# Nanobody design against a Brucella helix-turn-helix transcriptional regulator

Target, a helix-turn-helix transcriptional regulator from Brucella: MAAKQARSSDRHSSKLYLHEWLKKKQLTAEGLAEKLNTSKSVVSKLANGRQQYTQDWLERISFVFNCDPVALLRDPDCESADEILKKLDKDARERALKVLKALT

Starting binder, a nanobody numbered sequentially along its chain: EVQLVESGGGVVQPGGSLRLSCAASGSISSRYIMAWYRQAPGKQRELVALILTSGGTESADSVKGRFTISRVNAKDTVYLQMNSLRPEDTALYYCYMQNFRGGTPTNYWGQGTLVTVSS

Predicted starting complex, target first:
Amino acid sequence: MAAKQARSSDRHSSKLYLHEWLKKKQLTAEGLAEKLNTSKSVVSKLANGRQQYTQDWLERISFVFNCDPVALLRDPDCESADEILKKLDKDARERALKVLKALT
Amino acid sequence: EVQLVESGGGVVQPGGSLRLSCAASGSISSRYIMAWYRQAPGKQRELVALILTSGGTESADSVKGRFTISRVNAKDTVYLQMNSLRPEDTALYYCYMQNFRGGTPTNYWGQGTLVTVSS
Repeated sequence: MAAKQARSSDRHSSKLYLHEWLKKKQLTAEGLAEKLNTSKSVVSKLANGRQQYTQDWLERISFVFNCDPVALLRDPDCESADEILKKLDKDARERALKVLKALT
Repeated sequence: EVQLVESGGGVVQPGGSLRLSCAASGSISSRYIMAWYRQAPGKQRELVALILTSGGTESADSVKGRFTISRVNAKDTVYLQMNSLRPEDTALYYCYMQNFRGGTPTNYWGQGTLVTVSS
């Protein structure tokens, strides 16, 4: 109970999928550091969680990757329910939402 | 659709100042990044400065201390204050926006405003 709550309550430490995003964009940590005008060490620390990311870091990285900053906090190879719903037209989205609500 | 309209370009002498403006209009989301790029004749387009959704800014090393990007969110307008201008700053300056709506942002470019620094 306590260990489970501690892990689930840490919203500031949502995983930054920087390694996975670098692979998807075919860019090295060195290449990203150059584009961000920072060191490879900073990029590596952000990628492995040894340095906490900030909103500004997410936006700077997302600018390079041409993606929404919040997408960096999800595996780029996995779709979320939100991403699936955004692909649907209005009528299909309304139907999907009705189904999701019925499951709760 | 978003339209970006630049203004404020012109001819100045070395050491002079100019202020570029970029007015955005249309279906602008609540989250966007704006930037200035420039392209000199025969060269590739390069980033000059950007301003984040948060208001945080970044500038190219070649213009740090001389150029300042700022934004007035109520008007969806971005400025580039250019001081201590040099002949190598001569270029066509473009306004750019990444407009976030989830997933891949929609990117917009202005038509550019010419800055010439010469005696």

All structures and effects on binding described here are computed estimates, and none has been tested by experiment.

## Design 1: What does S54T do in the binder's CDR2?

Result: Predicted binding is improved, and this design becomes the incumbent. Binder Ser54 hydrogen-bonds to target Asp56. Threonine keeps that bond and also packs against target Gln55 and Asp56, while binder Thr53 settles against target Glu59. The extra methyl group probably adds contact surface without sacrificing the hydroxyl.

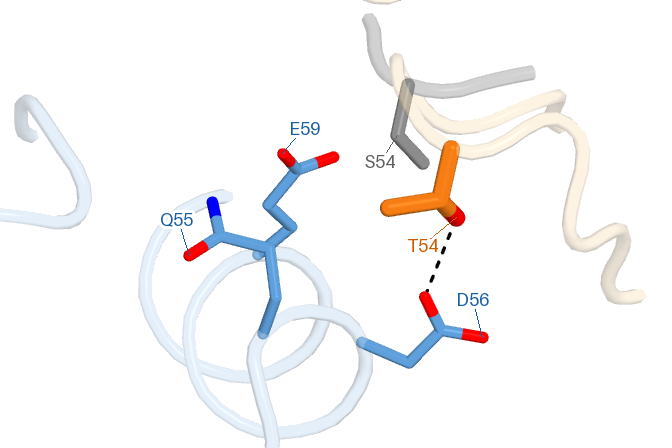
S54T beside target Gln55, Asp56 and Glu59, with the old side chain in gray, the new one in orange and target residues in blue. Each close-up shows one of several predicted models, with close polar atoms joined by dashes; the text goes by what most predictions agree on, which may be fewer bonds.

## Design 2: How does I33K in CDR1 fare?

Result: The change is disfavored by the calculation, so Ile33 stays. Like isoleucine, lysine lies against target Glu59 and Phe63, and it adds a salt bridge to Glu59 and a hydrogen bond to target Ser62. However, binder Thr53 loses its backbone hydrogen bond to Glu59, and binder Leu52 its packing with target Asp56. The disturbance to CDR2 seems to outweigh the new polar contacts.

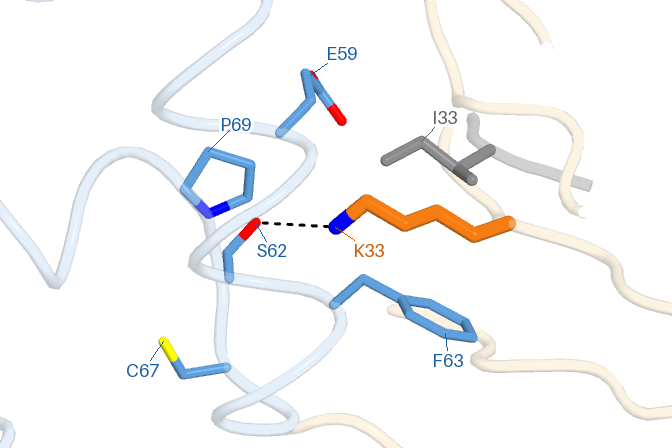
I33K with target Glu59, Ser62, Phe63, Cys67 and Pro69.

## Design 3: What happens with L52K in CDR2?

Result: Predicted binding is greatly reduced, and the incumbent stands. Binder Leu52 rests across target Asp56, Glu59 and Arg60, whereas the lysine variant cannot be placed reliably on the target. Although these target residues are charged, their side chains have nonpolar stretches, which leucine may be well shaped to cover.

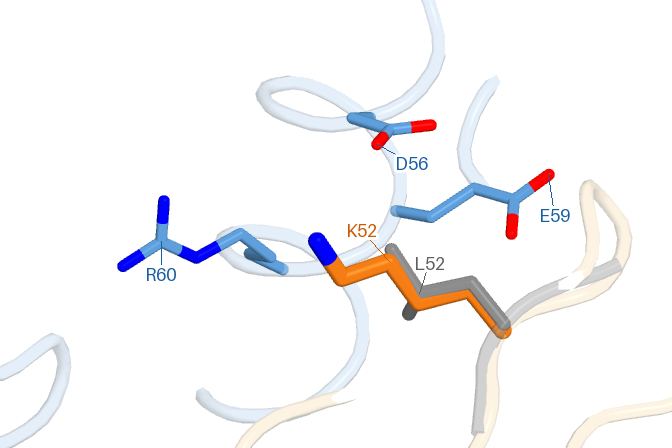
L52K laid onto the earlier design's pose, with target Asp56, Glu59 and Arg60.

## Design 4: How does the isomer swap L52I compare?

Result: It is far inferior by the score and is dropped. Isoleucine still meets target Asp56 and Glu59 but no longer packs against Arg60. Binder Thr53 and Thr54 also lose their packing with target Glu59 and Gln55, respectively. Branching closer to the backbone apparently spoils the fit, so hydrophobicity alone seems insufficient.

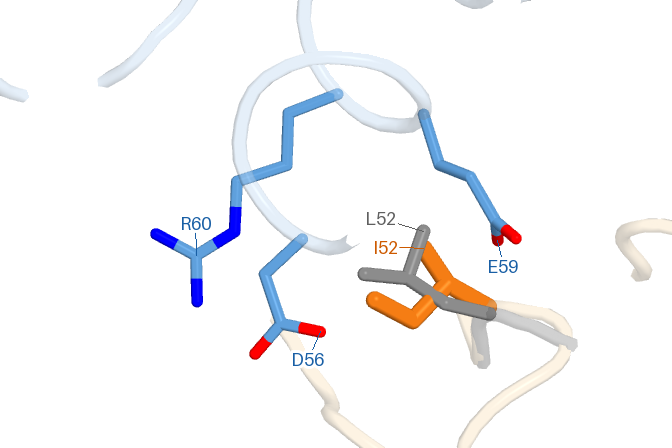
L52I with target Asp56, Glu59 and Arg60.

## Design 5: What is the effect of an aromatic ring, L52Y?

Result: The change is predicted to weaken binding severely, and Leu52 remains. No dependable binding arrangement emerges, so there are no new contacts to compare with leucine's. The ring may be too bulky for the space over target Asp56, Glu59 and Arg60.

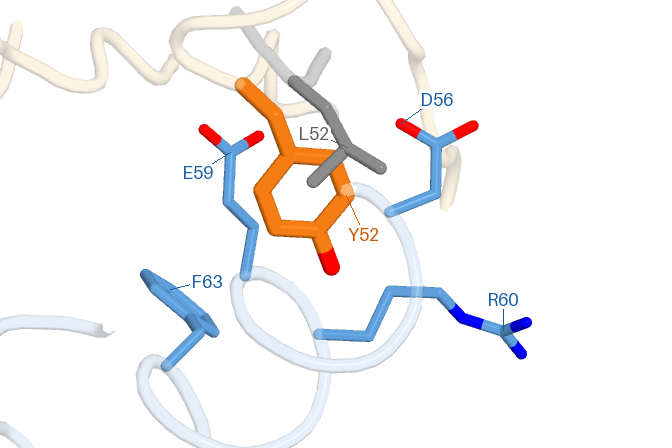
L52Y with target Asp56, Glu59, Arg60 and Phe63.

## Design 6: What does G102L do in CDR3?

Result: Predicted binding is essentially unchanged, and the incumbent keeps glycine. Binder residue 102 only grazes target Asp56's distant neighbor along the chain, Asp68, both before and after the change. The larger side chain evidently finds little target surface to cover.

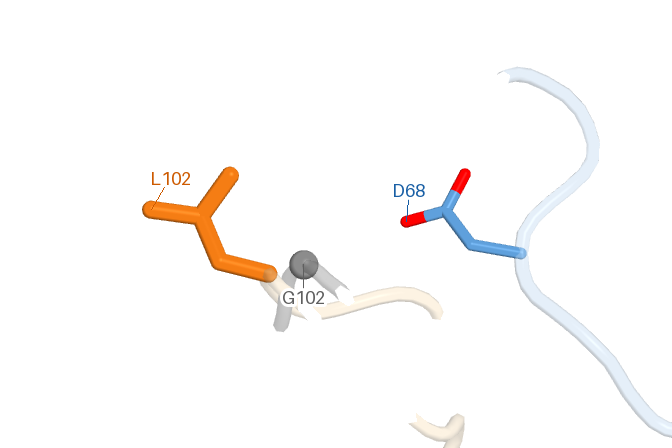
G102L near target Asp68.

## Design 7: How do E58D in CDR2 and Q98R in CDR3 fare together?

Result: The pair is expected to reduce affinity sharply, and neither change is kept. Binder Asp58 preserves the salt bridge to target Arg60 but lacks the longer glutamate's packing. Binder Arg98 retains glutamine's contact with target Phe63 and its hydrogen bond to Asn66, and adds bonds to the target backbone at Ser62 and Phe63.

Elsewhere, the salt bridge from binder Arg31 to target Asp68 disappears, as does the packing of binder Ile33 on target Glu59 and binder Ala35 on Phe63. These losses may explain the outcome, but neither change can be blamed individually.

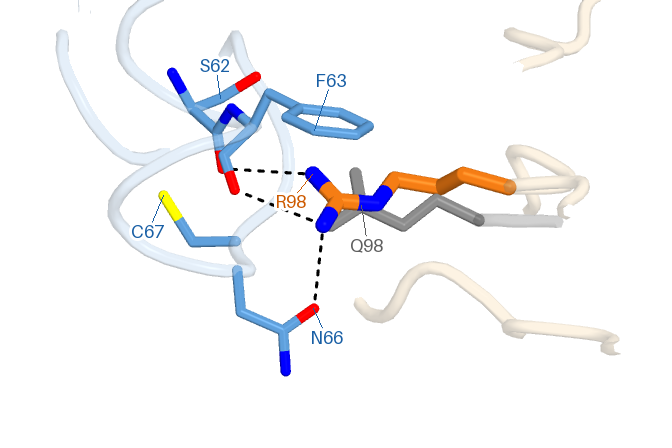
Q98R with target Ser62, Phe63, Asn66 and Cys67.

## Design 8: What follows from combining I33V in CDR1 with Y96V in CDR3?

Result: The calculation strongly disfavors the combination, leaving the incumbent in place. Binder Val33 still touches target Phe63 but gives up Glu59, and binder Val96 has no lasting contact where tyrosine lay against Phe63. The salt bridge between binder Arg31 and target Asp68 also goes. The smaller side chains probably loosen the interface, though their separate effects are unknown.

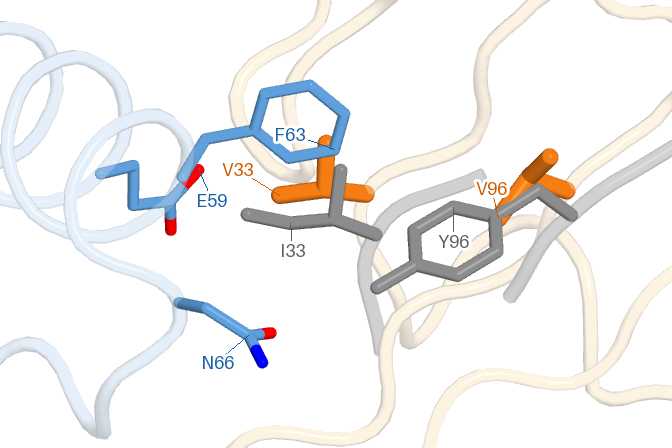
I33V and Y96V with target Glu59, Phe63 and Asn66.

## Design 9: How does a polar amide, L52N, behave?

Result: Predicted binding is much reduced, so the change is discarded. Asparagine is close to leucine in size, yet the model finds no trustworthy placement for this variant. An amide is presumably a poor substitute for leucine's nonpolar packing against target Asp56, Glu59 and Arg60.

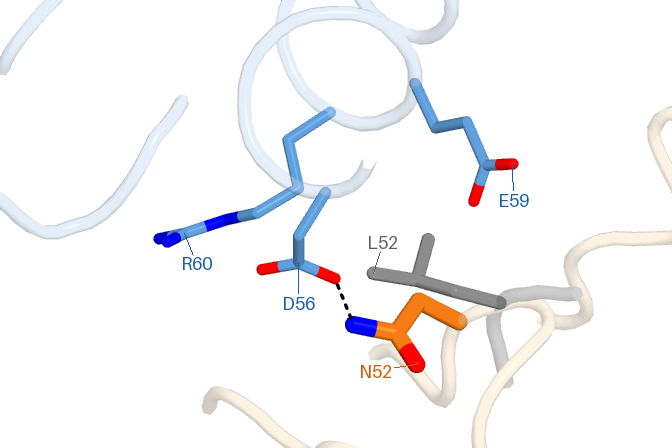
L52N with target Asp56, Glu59 and Arg60.

## Design 10: What do S29T in CDR1 and R101G in CDR3 do together?

Result: The pair is favored by the calculation, and both changes enter the incumbent. Neither binder position touches the target consistently, before or after, so the contacts do not explain the gain. An effect on loop shape or charge is possible, but neither change can be credited alone.

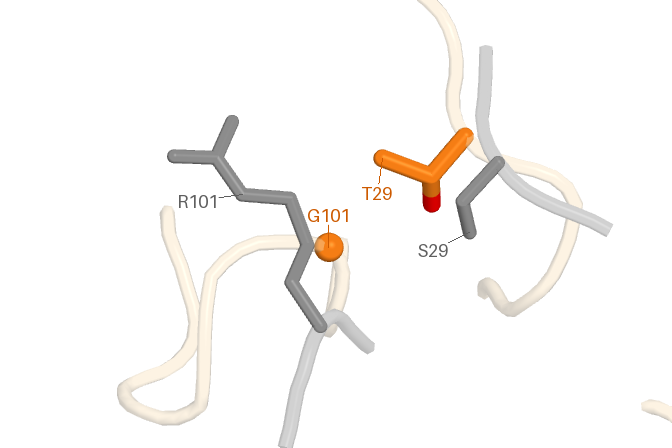
R101G and S29T, with no target residue close enough to be drawn.

## Design 11: How does L52K fare on the updated incumbent?

Result: It is again predicted to weaken binding greatly and is not adopted. With leucine's packing on target Asp56, Glu59 and Arg60 removed, the binder's placement is once more uncertain. The changes at binder positions 29 and 101 do not appear to ease the dependence on Leu52.

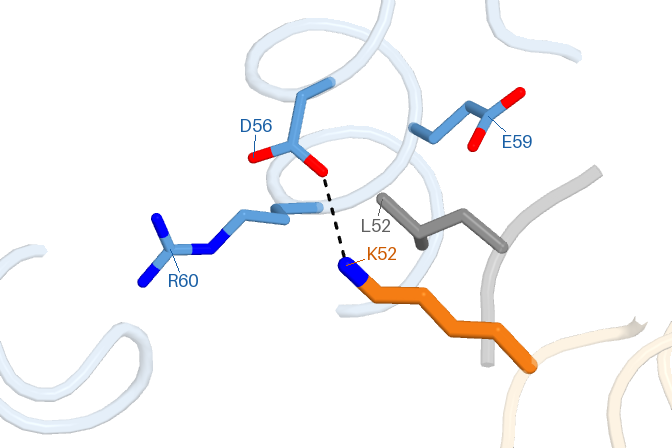
L52K with target Asp56, Glu59 and Arg60.

## Design 12: What is the effect of I33R in CDR1?

Result: This design is far inferior by the score, and Ile33 is retained. Arginine packs against target Ser62 and Phe63 instead of Glu59 and Phe63, and hydrogen-bonds to Ser62 and the target backbone at Ser62 and Cys67. Binder Gln98 also gains contacts with target Phe63 and Asn66.

Meanwhile, binder Leu52 loses its packing on target Asp56 and Arg60, and binder Thr53 its backbone bond to Glu59. As with lysine, a long, positively charged side chain here seems to make its bonds at the expense of CDR2.

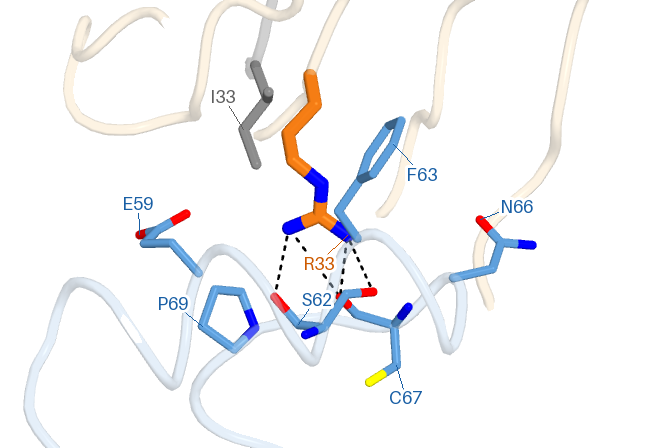
I33R with target Glu59, Ser62, Phe63, Asn66, Cys67 and Pro69.

## Design 13: What happens with N107S in CDR3?

Result: The change is expected to reduce affinity, and the incumbent holds. Binder Asn107 hydrogen-bonds to target Asn66, which serine merely brushes. Binder Ala35 also loses its contact with target Phe63. Serine can form hydrogen bonds, but it is probably too short to make this one.

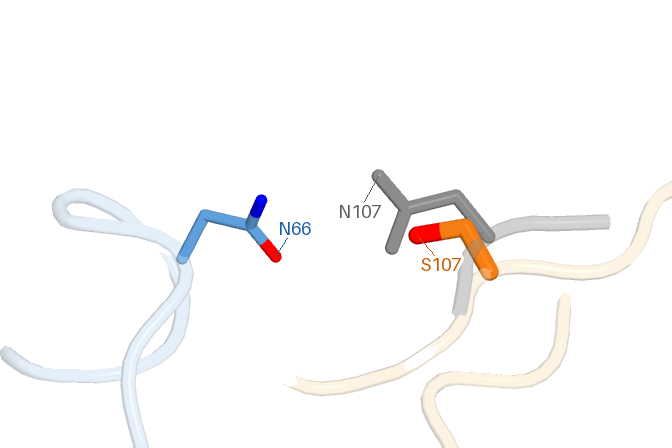
N107S beside target Asn66.

## Design 14: What does a negative charge, L50E, do in CDR2?

Result: Predicted binding is sharply reduced, so Leu50 stays. Leucine sits against the ring of target Phe63, while glutamate makes only glancing contact with that ring and with target Arg60. No salt bridge forms, so the change likely trades useful hydrophobic packing for a poorly compensated charge.

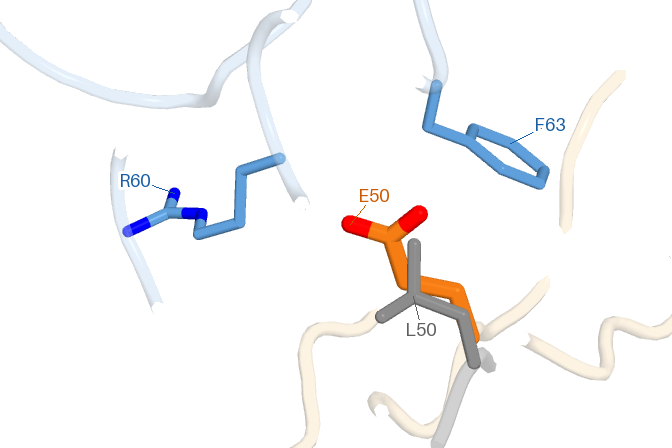
L50E with target Arg60 and Phe63.

## Design 15: How does L50Y compare with the incumbent?

Result: Tyrosine is disfavored by the calculation, though less heavily than glutamate, and is not kept. It maintains leucine's contact with target Phe63, but binder Glu58 stops packing against target Arg60. The ring may supply suitable nonpolar surface while crowding its neighbors.

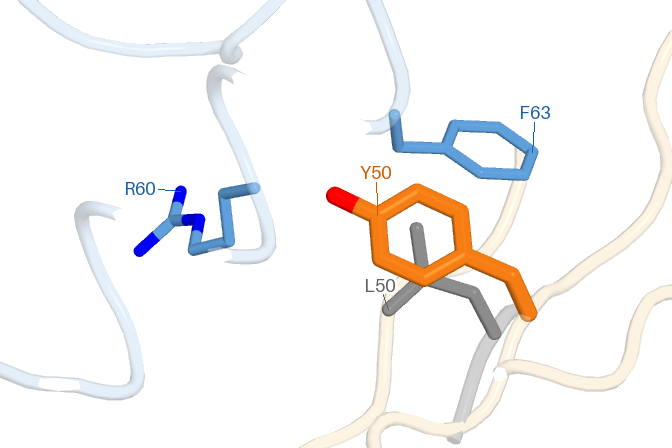
L50Y with target Arg60 and Phe63.

## Design 16: What is the effect of T53M in CDR2?

Result: The change is predicted to strengthen binding and joins the incumbent. Methionine gives up threonine's side-chain hydrogen bond to target Glu59, keeps the backbone bond and packing there, and reaches target Pro69. Binder Thr54 gains a backbone hydrogen bond to Glu59, and binder Gln98 bonds to the backbone of target Phe63. The flexible, nonpolar side chain plausibly extends the packing without dislodging the loop.

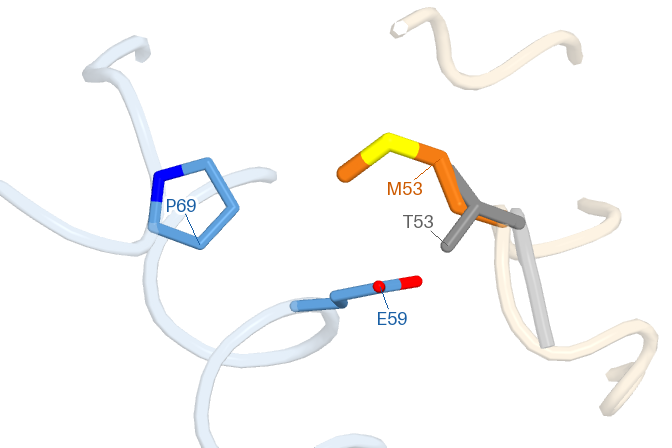
T53M with target Glu59 and Pro69.

## Which design is best overall?

Design 16, carrying S29T, T53M, T54 from the S54T change, and R101G, is the best. Its predicted binding is greatly improved over the start, and its interface is modeled with confidence.

Final binder: EVQLVESGGGVVQPGGSLRLSCAASGSITSRYIMAWYRQAPGKQRELVALILMTGGTESADSVKGRFTISRVNAKDTVYLQMNSLRPEDTALYYCYMQNFGGGTPTNYWGQGTLVTVSS

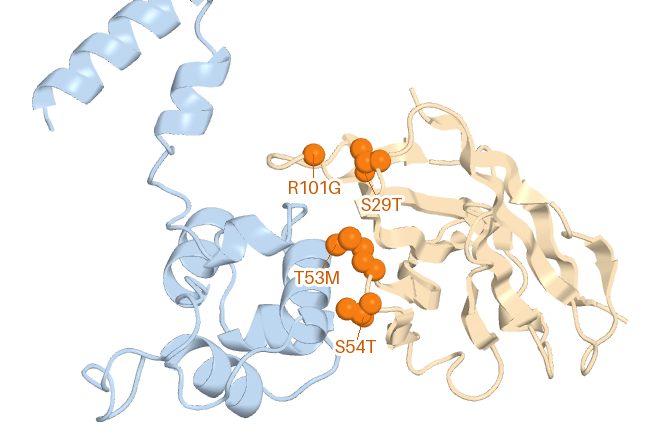
The whole final complex, with the target in pale blue, the binder in pale orange and side chains that differ from the start as orange spheres.

## What does this target want from a binder?

The predictions favor a snug, largely nonpolar cradle around target Phe63, built from binder Ile33, Ala35, Tyr37, Leu47, Leu50, Tyr96 and Gln98. Alongside it, CDR2 lies on the target's helical surface. Leucine at binder position 52 is strongly preferred to every replacement tried, methionine at 53 extends to target Pro69, and threonine at 54 combines packing with a hydrogen bond to target Asp56.

Polar contacts complete the modeled interface. Binder Arg31 and Glu58 form salt bridges with target Asp68 and Arg60, respectively, and the amides of binder Gln98 and Asn107 hydrogen-bond to target Asn66.

The predictions argue against long, positively charged side chains at binder position 33, glutamate or tyrosine at 50, altered shape or polarity at 52, and shortening 107 to serine. The pairs E58D with Q98R and I33V with Y96V are also disfavored. Above all, they favor adding packing while preserving the existing fit, over gaining polar bonds that displace neighboring contacts.